Fitting a nanobody to a DNA-binding surface

A surface built to hold single-stranded DNA poses a mixed chemical problem. It offers positive charges suited to phosphates alongside aromatic and greasy side chains suited to bases, and a protein partner has to accommodate both. The target here is a single-stranded DNA-binding protein from an unclassified Bacteroidota bacterium, and the binder is a nanobody. All the structures and binding outcomes below are computed, and none is measured.

The target sequence is: MEQTVNKTVNKVELTGYMGADPSVFQISKNSKKAIVRMATNENFRNKVGDWEQRTSWHNVVLWGKLAEMADAELRKGMRISVAGRLSYRKYTGKDGQERFVTEVIASEVELLKAETKVSA

The starting nanobody is: QVQLVESGGGLVQAGGSLRLSCAASGITFSNSHMGWYRQAPGKERELVAGIERGSSTTYYADSVKGRFTISRDNAKNTVYLQMNSLKPEDTAVYYCAALSEEEPYRVYWGQGTQVTVSS

The predicted pose of the binder on its target:
């Protein structure tokens, strides 16, 4: 018995806060899709020595049972942990311009306890 | 702003046919999944039929399979539901829904159109 071993790695882990309720849609009888918009924050020292915070927004795609959990349990403002992979796609917008979307395709999502703010 | 406007509902005898239309504006229609839902009095809203973005991939609830056909015309930004062999239990308000595969990734709903099937 031999299994194909992955020759590359595509892995993302995110912990952050949801910016809106999930957008949930039934694609087919057995396939529910949810899209979660979540924020992550980074604190860093800038070139002049001051602390700054940078917020990044992520589009997290959940399928099937994860989408069902999101529909039932996830709401704006909740703190979550996501594991998954990056996915890139493009489409032509209504203005005729090509647009690119970066998504995290989730394999795991966990609802976390809200954190107390701390200085980094 | 996004609008979904349903039309084509009405009163029809059992065994009859209706064709629902949903005209969409304010979204990239070809990059949107489209669906028809229905809600009868005292019941929860249920998905009746769906059609994926940019494809002919479709879904039907078991209760309507073989009788209803969903289709889309991306040039007219319109999704259709052809309803044949209608039964009294098909009586409901029918809603068009869309999920855009672009930011802000919202689900949009129409106002609904009444379908009444008399015995």
């Amino acid at each position: 018995m031999e299994q194909t071993v992955n020759k590359t790695v595509n892995k993302v882990e995110l912990t952050g806060y949801m910016g809106a309720d999930p957008s949930v849609f039934q694609i087919s009888k057995n396939s529910k899709k949810a899209i979660v918009r979540m924020a992550t924050n980074e604190n860093f020292r800038n070139k002049v020595g001051d602390w700054e915070q940078r917020t990044s927004w992520h589009n997290v795609v959940l399928w099937g049972k994860l989408a069902e959990m999101a529909d039932a349990e996830l709401r704006k403002g909740m703190r979550i942990s996501v594991a998954g992979r990056l996915s890139y796609r493009k489409y032509t917008g209504k203005d005729g311009q090509e647009r690119f979307v970066t998504e995290v395709i989730a394999s795991e999502v966990e609802l976390l306890k809200a954190e107390t703010k701390v200085s980094a | 702003q996004v609008q979904l406007v349903e039309s084509g509902g009405g009163l029809v005898q059992a065994g009859g046919s209706l064709r629902l239309s949903c005209a969409a504006s304010g979204i990239t229609f070809s990059n949107s999944h489209m669906g028809w839902y229905r809600q009868a009095p005292g019941k929860e809203r249920e998905l009746v039929a769906g059609i994926e973005r940019g494809s002919s991939t479709t879904y039907y609830a078991d209760s309507v399979k073989g009788r209803f056909t969903i289709s889309r015309d991306n040039a007219k930004n319109t999704v259709y539901l052809q309803m044949n062999s209608l039964k009294p239990e098909d009586t409901a308000v029918y809603y068009c829904a869309a999920l855009s595969e672009e930011e802000p990734y919202r689900v949009y709903w129409g106002q609904g159109t009444q379908v009444t099937v008399s015995s």

Residues are numbered sequentially along each chain, without an antibody numbering scheme. The site consists mostly of target strands, with loops at K29, N30 and K94. The nanobody meets it with its three variable loops, CDR1 to CDR3, and some framework. Each variant is made from the best design so far, the incumbent, and substitutions always refer to the nanobody.

What is the verdict on E101K in CDR3: a help, a hindrance or neither? A major hindrance to predicted binding. The original glutamate forms salt bridges with target K33 and R89 and a backbone hydrogen bond to R89, though it also lies near the target's acidic E103. With lysine, no reliable complex emerges. Placing a positive charge beside two others probably costs far more than relieving the repulsion between the acids gains.

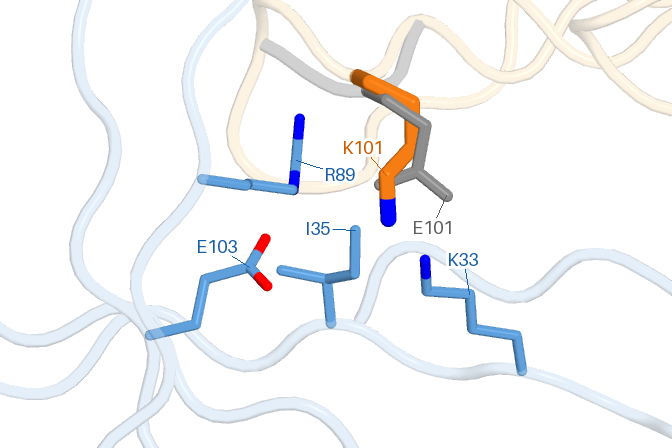
E101K laid onto the earlier design's pose near target K33, I35, R89 and E103, with the old side chain gray, the new one orange and target residues blue. Here and below, any dashes link polar atoms that lie close in one sampled model; the discussion ignores those that don't recur across predictions.

True or false: A98L+Y105E, both in CDR3, would outperform the incumbent. False, it is predicted to underperform. Binder A98 only grazes target F25, but Y105 lies against target I35 and N59 and hydrogen bonds to target E103 and, through backbone, to S23. The variant has no dependable pose. Glutamate would remove the ring and bring one acid toward another, although the larger leucine may share the blame.

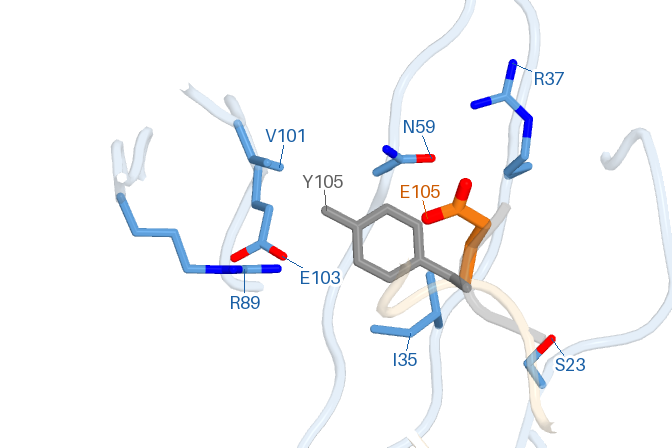
Y105E, with target residues including S23, I35, N59 and E103.

If the incumbent acquires E52Q+E103D, which way does binding move? Downward, the prediction says. Binder E52 in CDR2 rests on target I27, while binder E103 in CDR3 makes a salt bridge with target R37 and a hydrogen bond to N59. The variant's placement is uncertain. Aspartate keeps the charge but is one carbon shorter, so reach may matter, though the two substitutions cannot be separated.

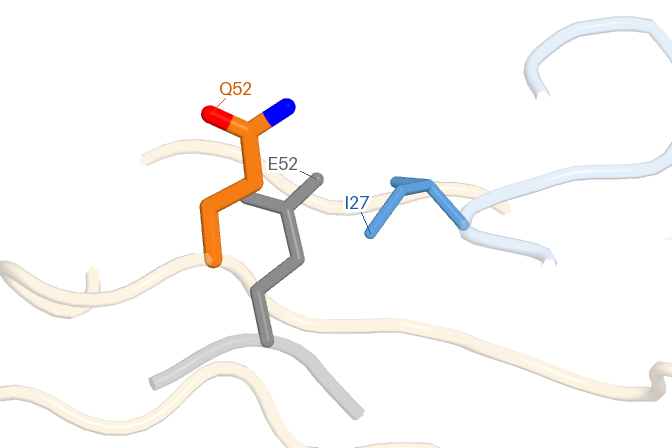
E52Q beside target I27.

Is stronger or weaker the word for T28M+E52L+R53S? Stronger, in the model. In CDR1, T28 touches target G93 and hydrogen bonds to the K94 backbone; methionine gives up that bond and lies against both residues. In CDR2, leucine replaces an acid against the greasy target I27, and serine, which makes no lasting contact, removes a positive charge near target R89. Binder N31 and Y37 also gain hydrogen bonds to the backbones of target T92 and Q26, and binder L47 reaches S28. Better hydrophobic matching and less repulsion are both plausible, but no single substitution can claim the gain. This variant becomes the incumbent.

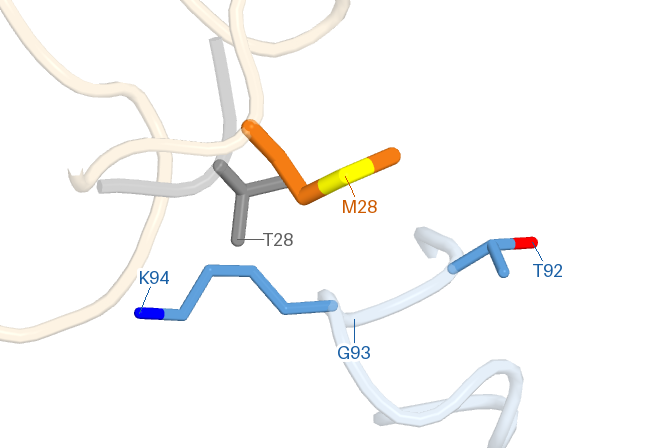
T28M beside target T92, G93 and K94.

Does T57S in CDR2 make a tighter or a looser binder? Neither, as predicted affinity is about level. Threonine and serine both lack a steady target contact here, so the lost methyl group seems to matter little. The incumbent stays.

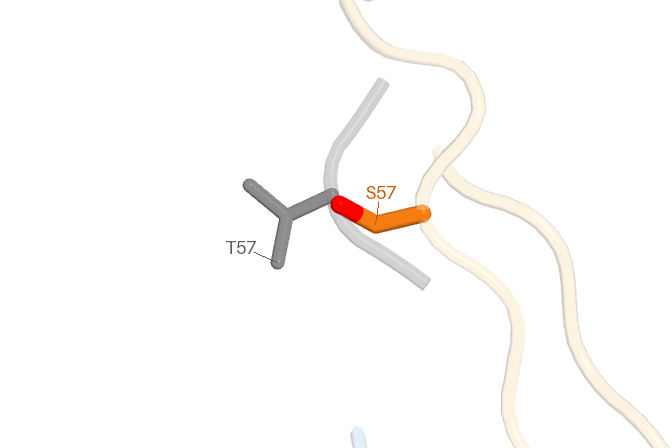
T57S, with no target residue close enough to draw.

Does L52G+L99N help, hinder or do neither? It badly hinders modelled binding. Binder L52 covers target I27, and L99 in CDR3 sits against target F25 and I35. One substitution deletes a side chain and the other makes one polar, leaving no credible pose. The likely cost is lost cover for this hydrophobic patch, though each position's share is unknown.

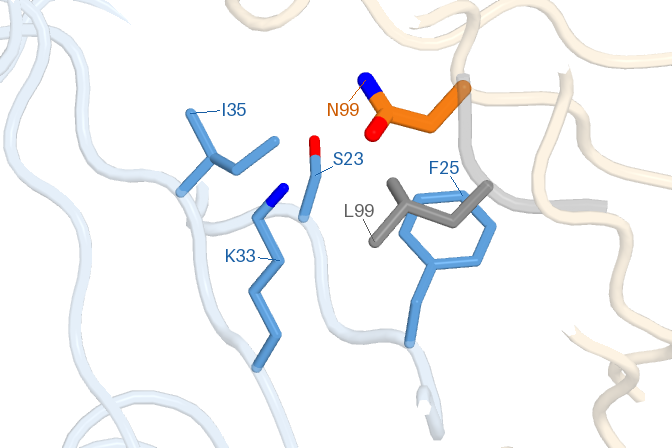
L99N, with target S23, F25, K33 and I35.

True or false: Y105W in CDR3 would beat the incumbent. False, it is expected to bind far more weakly. Tyrosine fits against target I35 and N59 while hydrogen bonding to target E103, and the tryptophan variant cannot be placed with confidence. Being aromatic is evidently not enough. The position probably needs tyrosine's size, its hydroxyl or both.

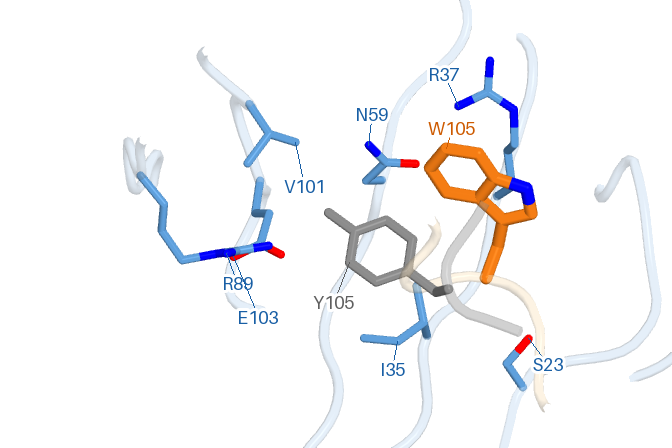
Y105W among target residues including S23, I35, N59 and E103.

Suppose the incumbent takes on Y59D in CDR2: where does binding go? Upward, by prediction. Tyrosine rests on target S28, and aspartate keeps that contact while adding a hydrogen bond to the K29 backbone. A small acid plausibly suits this lysine-bearing loop. Elsewhere, binder Y37 gains contact with target F25 and binder E103 gains a backbone hydrogen bond to Y91. The improvement comes despite binder E101 losing its salt bridge to target R89 and binder K65 nearing the like-charged K29. Y59D is carried forward.

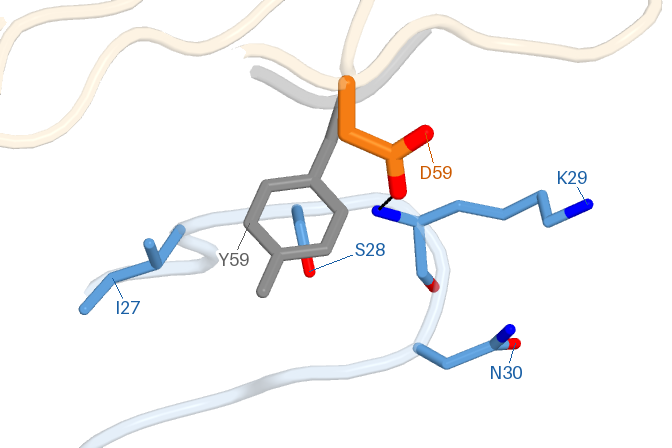
Y59D beside target I27, S28, K29 and N30.

Which word fits S30R+S56D, stronger or weaker? Stronger, as computed. Neither position 30 in CDR1 nor position 56 in CDR2 touches the target consistently, before or after, so the contacts do not explain the gain. Both substitutions join the incumbent.

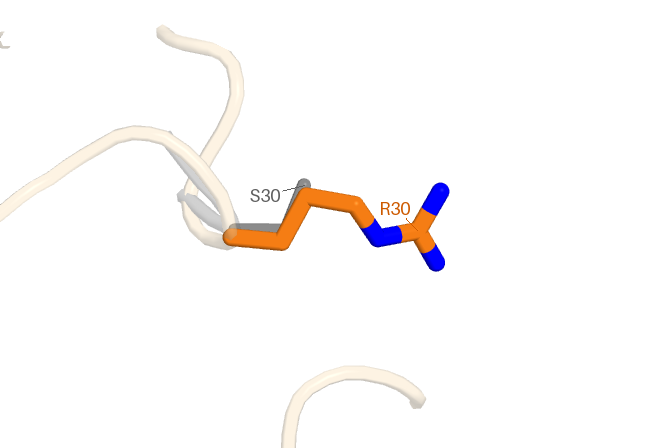
S30R, with no target residue near enough to draw.

Is M34Y+D59Y+E103N tighter or looser than the incumbent? Much looser, the model says, and it offers no trustworthy pose. M34 in CDR1 only brushes target F25, and tyrosine adds bulk there. Position 59 loses its acid beside the target's K29 loop. Binder E103, which pairs with target R37 and touches N59 and V101, loses the charge its salt bridge requires. Any of these could contribute.

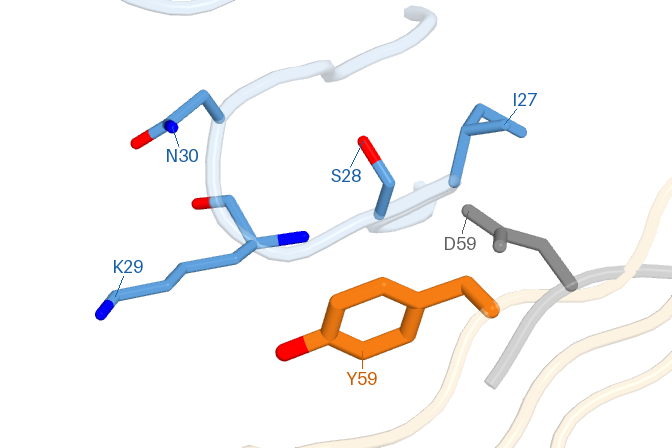
D59Y, one of this variant's substitutions, near target I27, S28, K29 and N30.

What is the verdict on L52P+E102Q+Y105W? A severe hindrance to predicted binding, with no convincing complex. Proline replaces the leucine on target I27 and constrains the CDR2 backbone, while glutamine neutralizes the CDR3 glutamate lying against target Y91. Y105W already does heavy damage alone and may suffice here, so little can be learned about the other two.

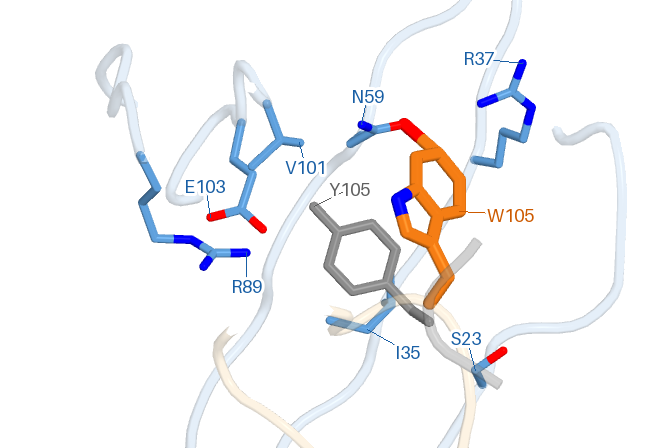
Y105W, with target residues including I35, R37, N59 and E103.

True or false: T57S would outperform the present incumbent. False, the two are predicted roughly to tie. Even with D56 and D59 now nearby in CDR2, neither side chain at 57 engages the target. Threonine stays.

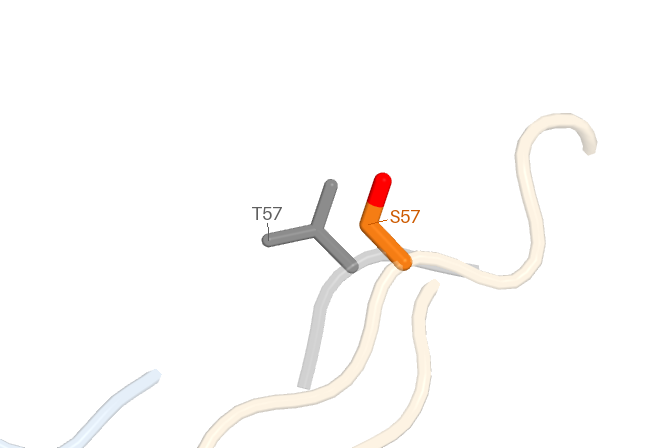
T57S, with no target residue within drawing range.

If the incumbent acquires D59Y alone, which way does binding move? Downward, in the model. Tyrosine touches target I27 and S28 but loses the hydrogen bond to the K29 backbone. Binder H33 loses contact with target I27, and binder Y37 with F25. Binder E101 regains its salt bridge to target R89, which apparently does not compensate. The reversal supports the case for aspartate.

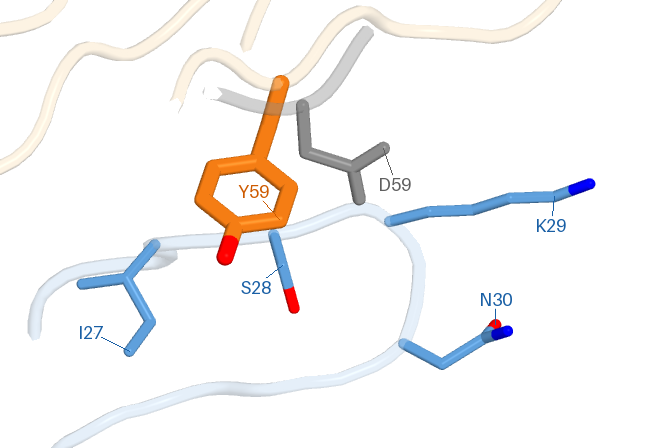
D59Y against target I27, S28, K29 and N30.

Stronger or weaker for G26S+G35K? Far weaker, by prediction, and without a settled pose. These CDR1 glycines barely meet the target, G26 at K94 and G35 at F25. A long, charged lysine at 35 could crowd the packing around target F25, although serine at 26 might also disturb the loop.

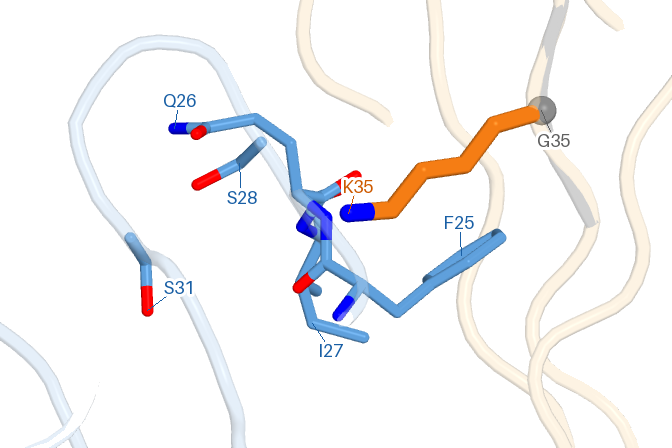
G35K laid onto the earlier design's pose, near target F25, Q26, I27, S28 and S31.

Does T57S+D59Y give a tighter or a looser binder? A far looser one, as modelled. Serine again makes no steady contact. This time tyrosine touches target S28 and K29 and keeps the hydrogen bond to the K29 backbone, so that bond cannot fully explain aspartate's advantage. Binder L99 loses target I35, and binder E101 regains R89 but also approaches the target's acidic E103. The contacts do not clearly explain why the pair fares so much worse than D59Y alone.

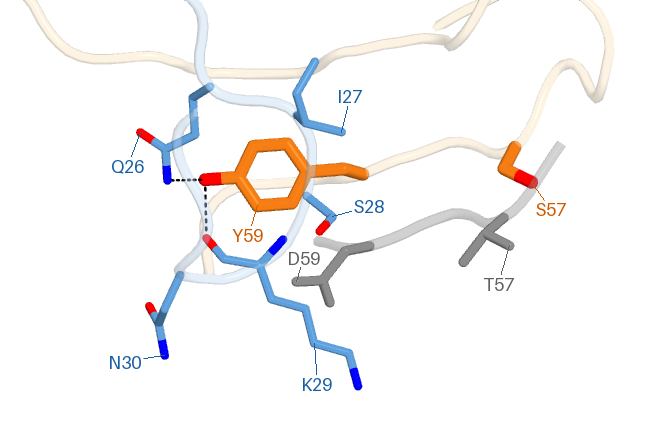
D59Y and T57S, with the target stretch from Q26 to N30.

Is L99F+E101T in CDR3 a help, a hindrance or neither? A large hindrance to expected binding. Phenylalanine keeps leucine's contacts with target F25 and I35 and adds K33. Threonine preserves the backbone hydrogen bond to target R89 but loses the salt bridge with K33. The missing acid is a reasonable suspect, given E101K, though the larger ring may also fit poorly.

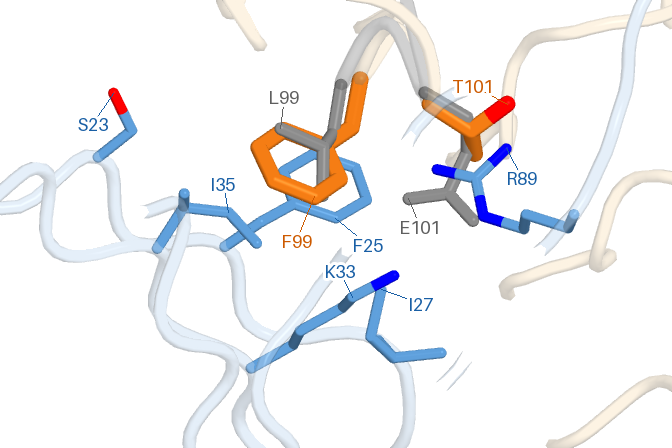
L99F and E101T, with target residues including F25, K33, I35 and R89.

The best design overall carries T28M+S30R+E52L+R53S+S56D+Y59D. It is predicted to bind far better than the starting nanobody, with moderate confidence in its interface.

Its sequence is: QVQLVESGGGLVQAGGSLRLSCAASGIMFRNSHMGWYRQAPGKERELVAGILSGSDTTDYADSVKGRFTISRDNAKNTVYLQMNSLKPEDTAVYYCAALSEEEPYRVYWGQGTQVTVSS

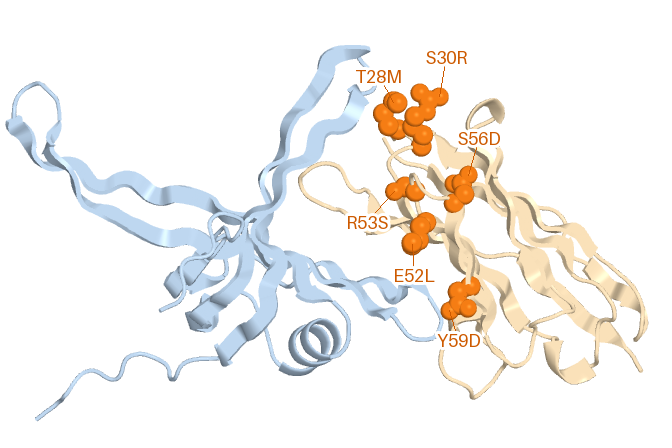
The final complex, with the target pale blue, the binder pale orange and side chains that differ from the start as orange spheres.

The predictions favor a binder that covers the target's hydrophobic patch and sets acids around it. Binder L52 and L99, supported by H33, Y37, A97 and V107, cover target F25, I27 and I35. Glutamates at binder 101 and 103 meet target K33 and R37, tyrosine at 105 fits between target I35, N59 and E103, and aspartates at 59 and 62 suit the K29 loop. M28 against target G93 and K94, S53, R30 and D56 belong to favorable combinations, though their separate worth is unknown. Position 57 accepts serine or threonine while D59 is in place.

The predictions argue most directly against lysine at binder 101, tryptophan at 105 and tyrosine at 59. Less certainly, because the evidence comes from combinations, they discourage stripping the hydrophobic side chains at 52 and 99, shortening or neutralizing the acid at 103, and adding bulk at 35 beside target F25.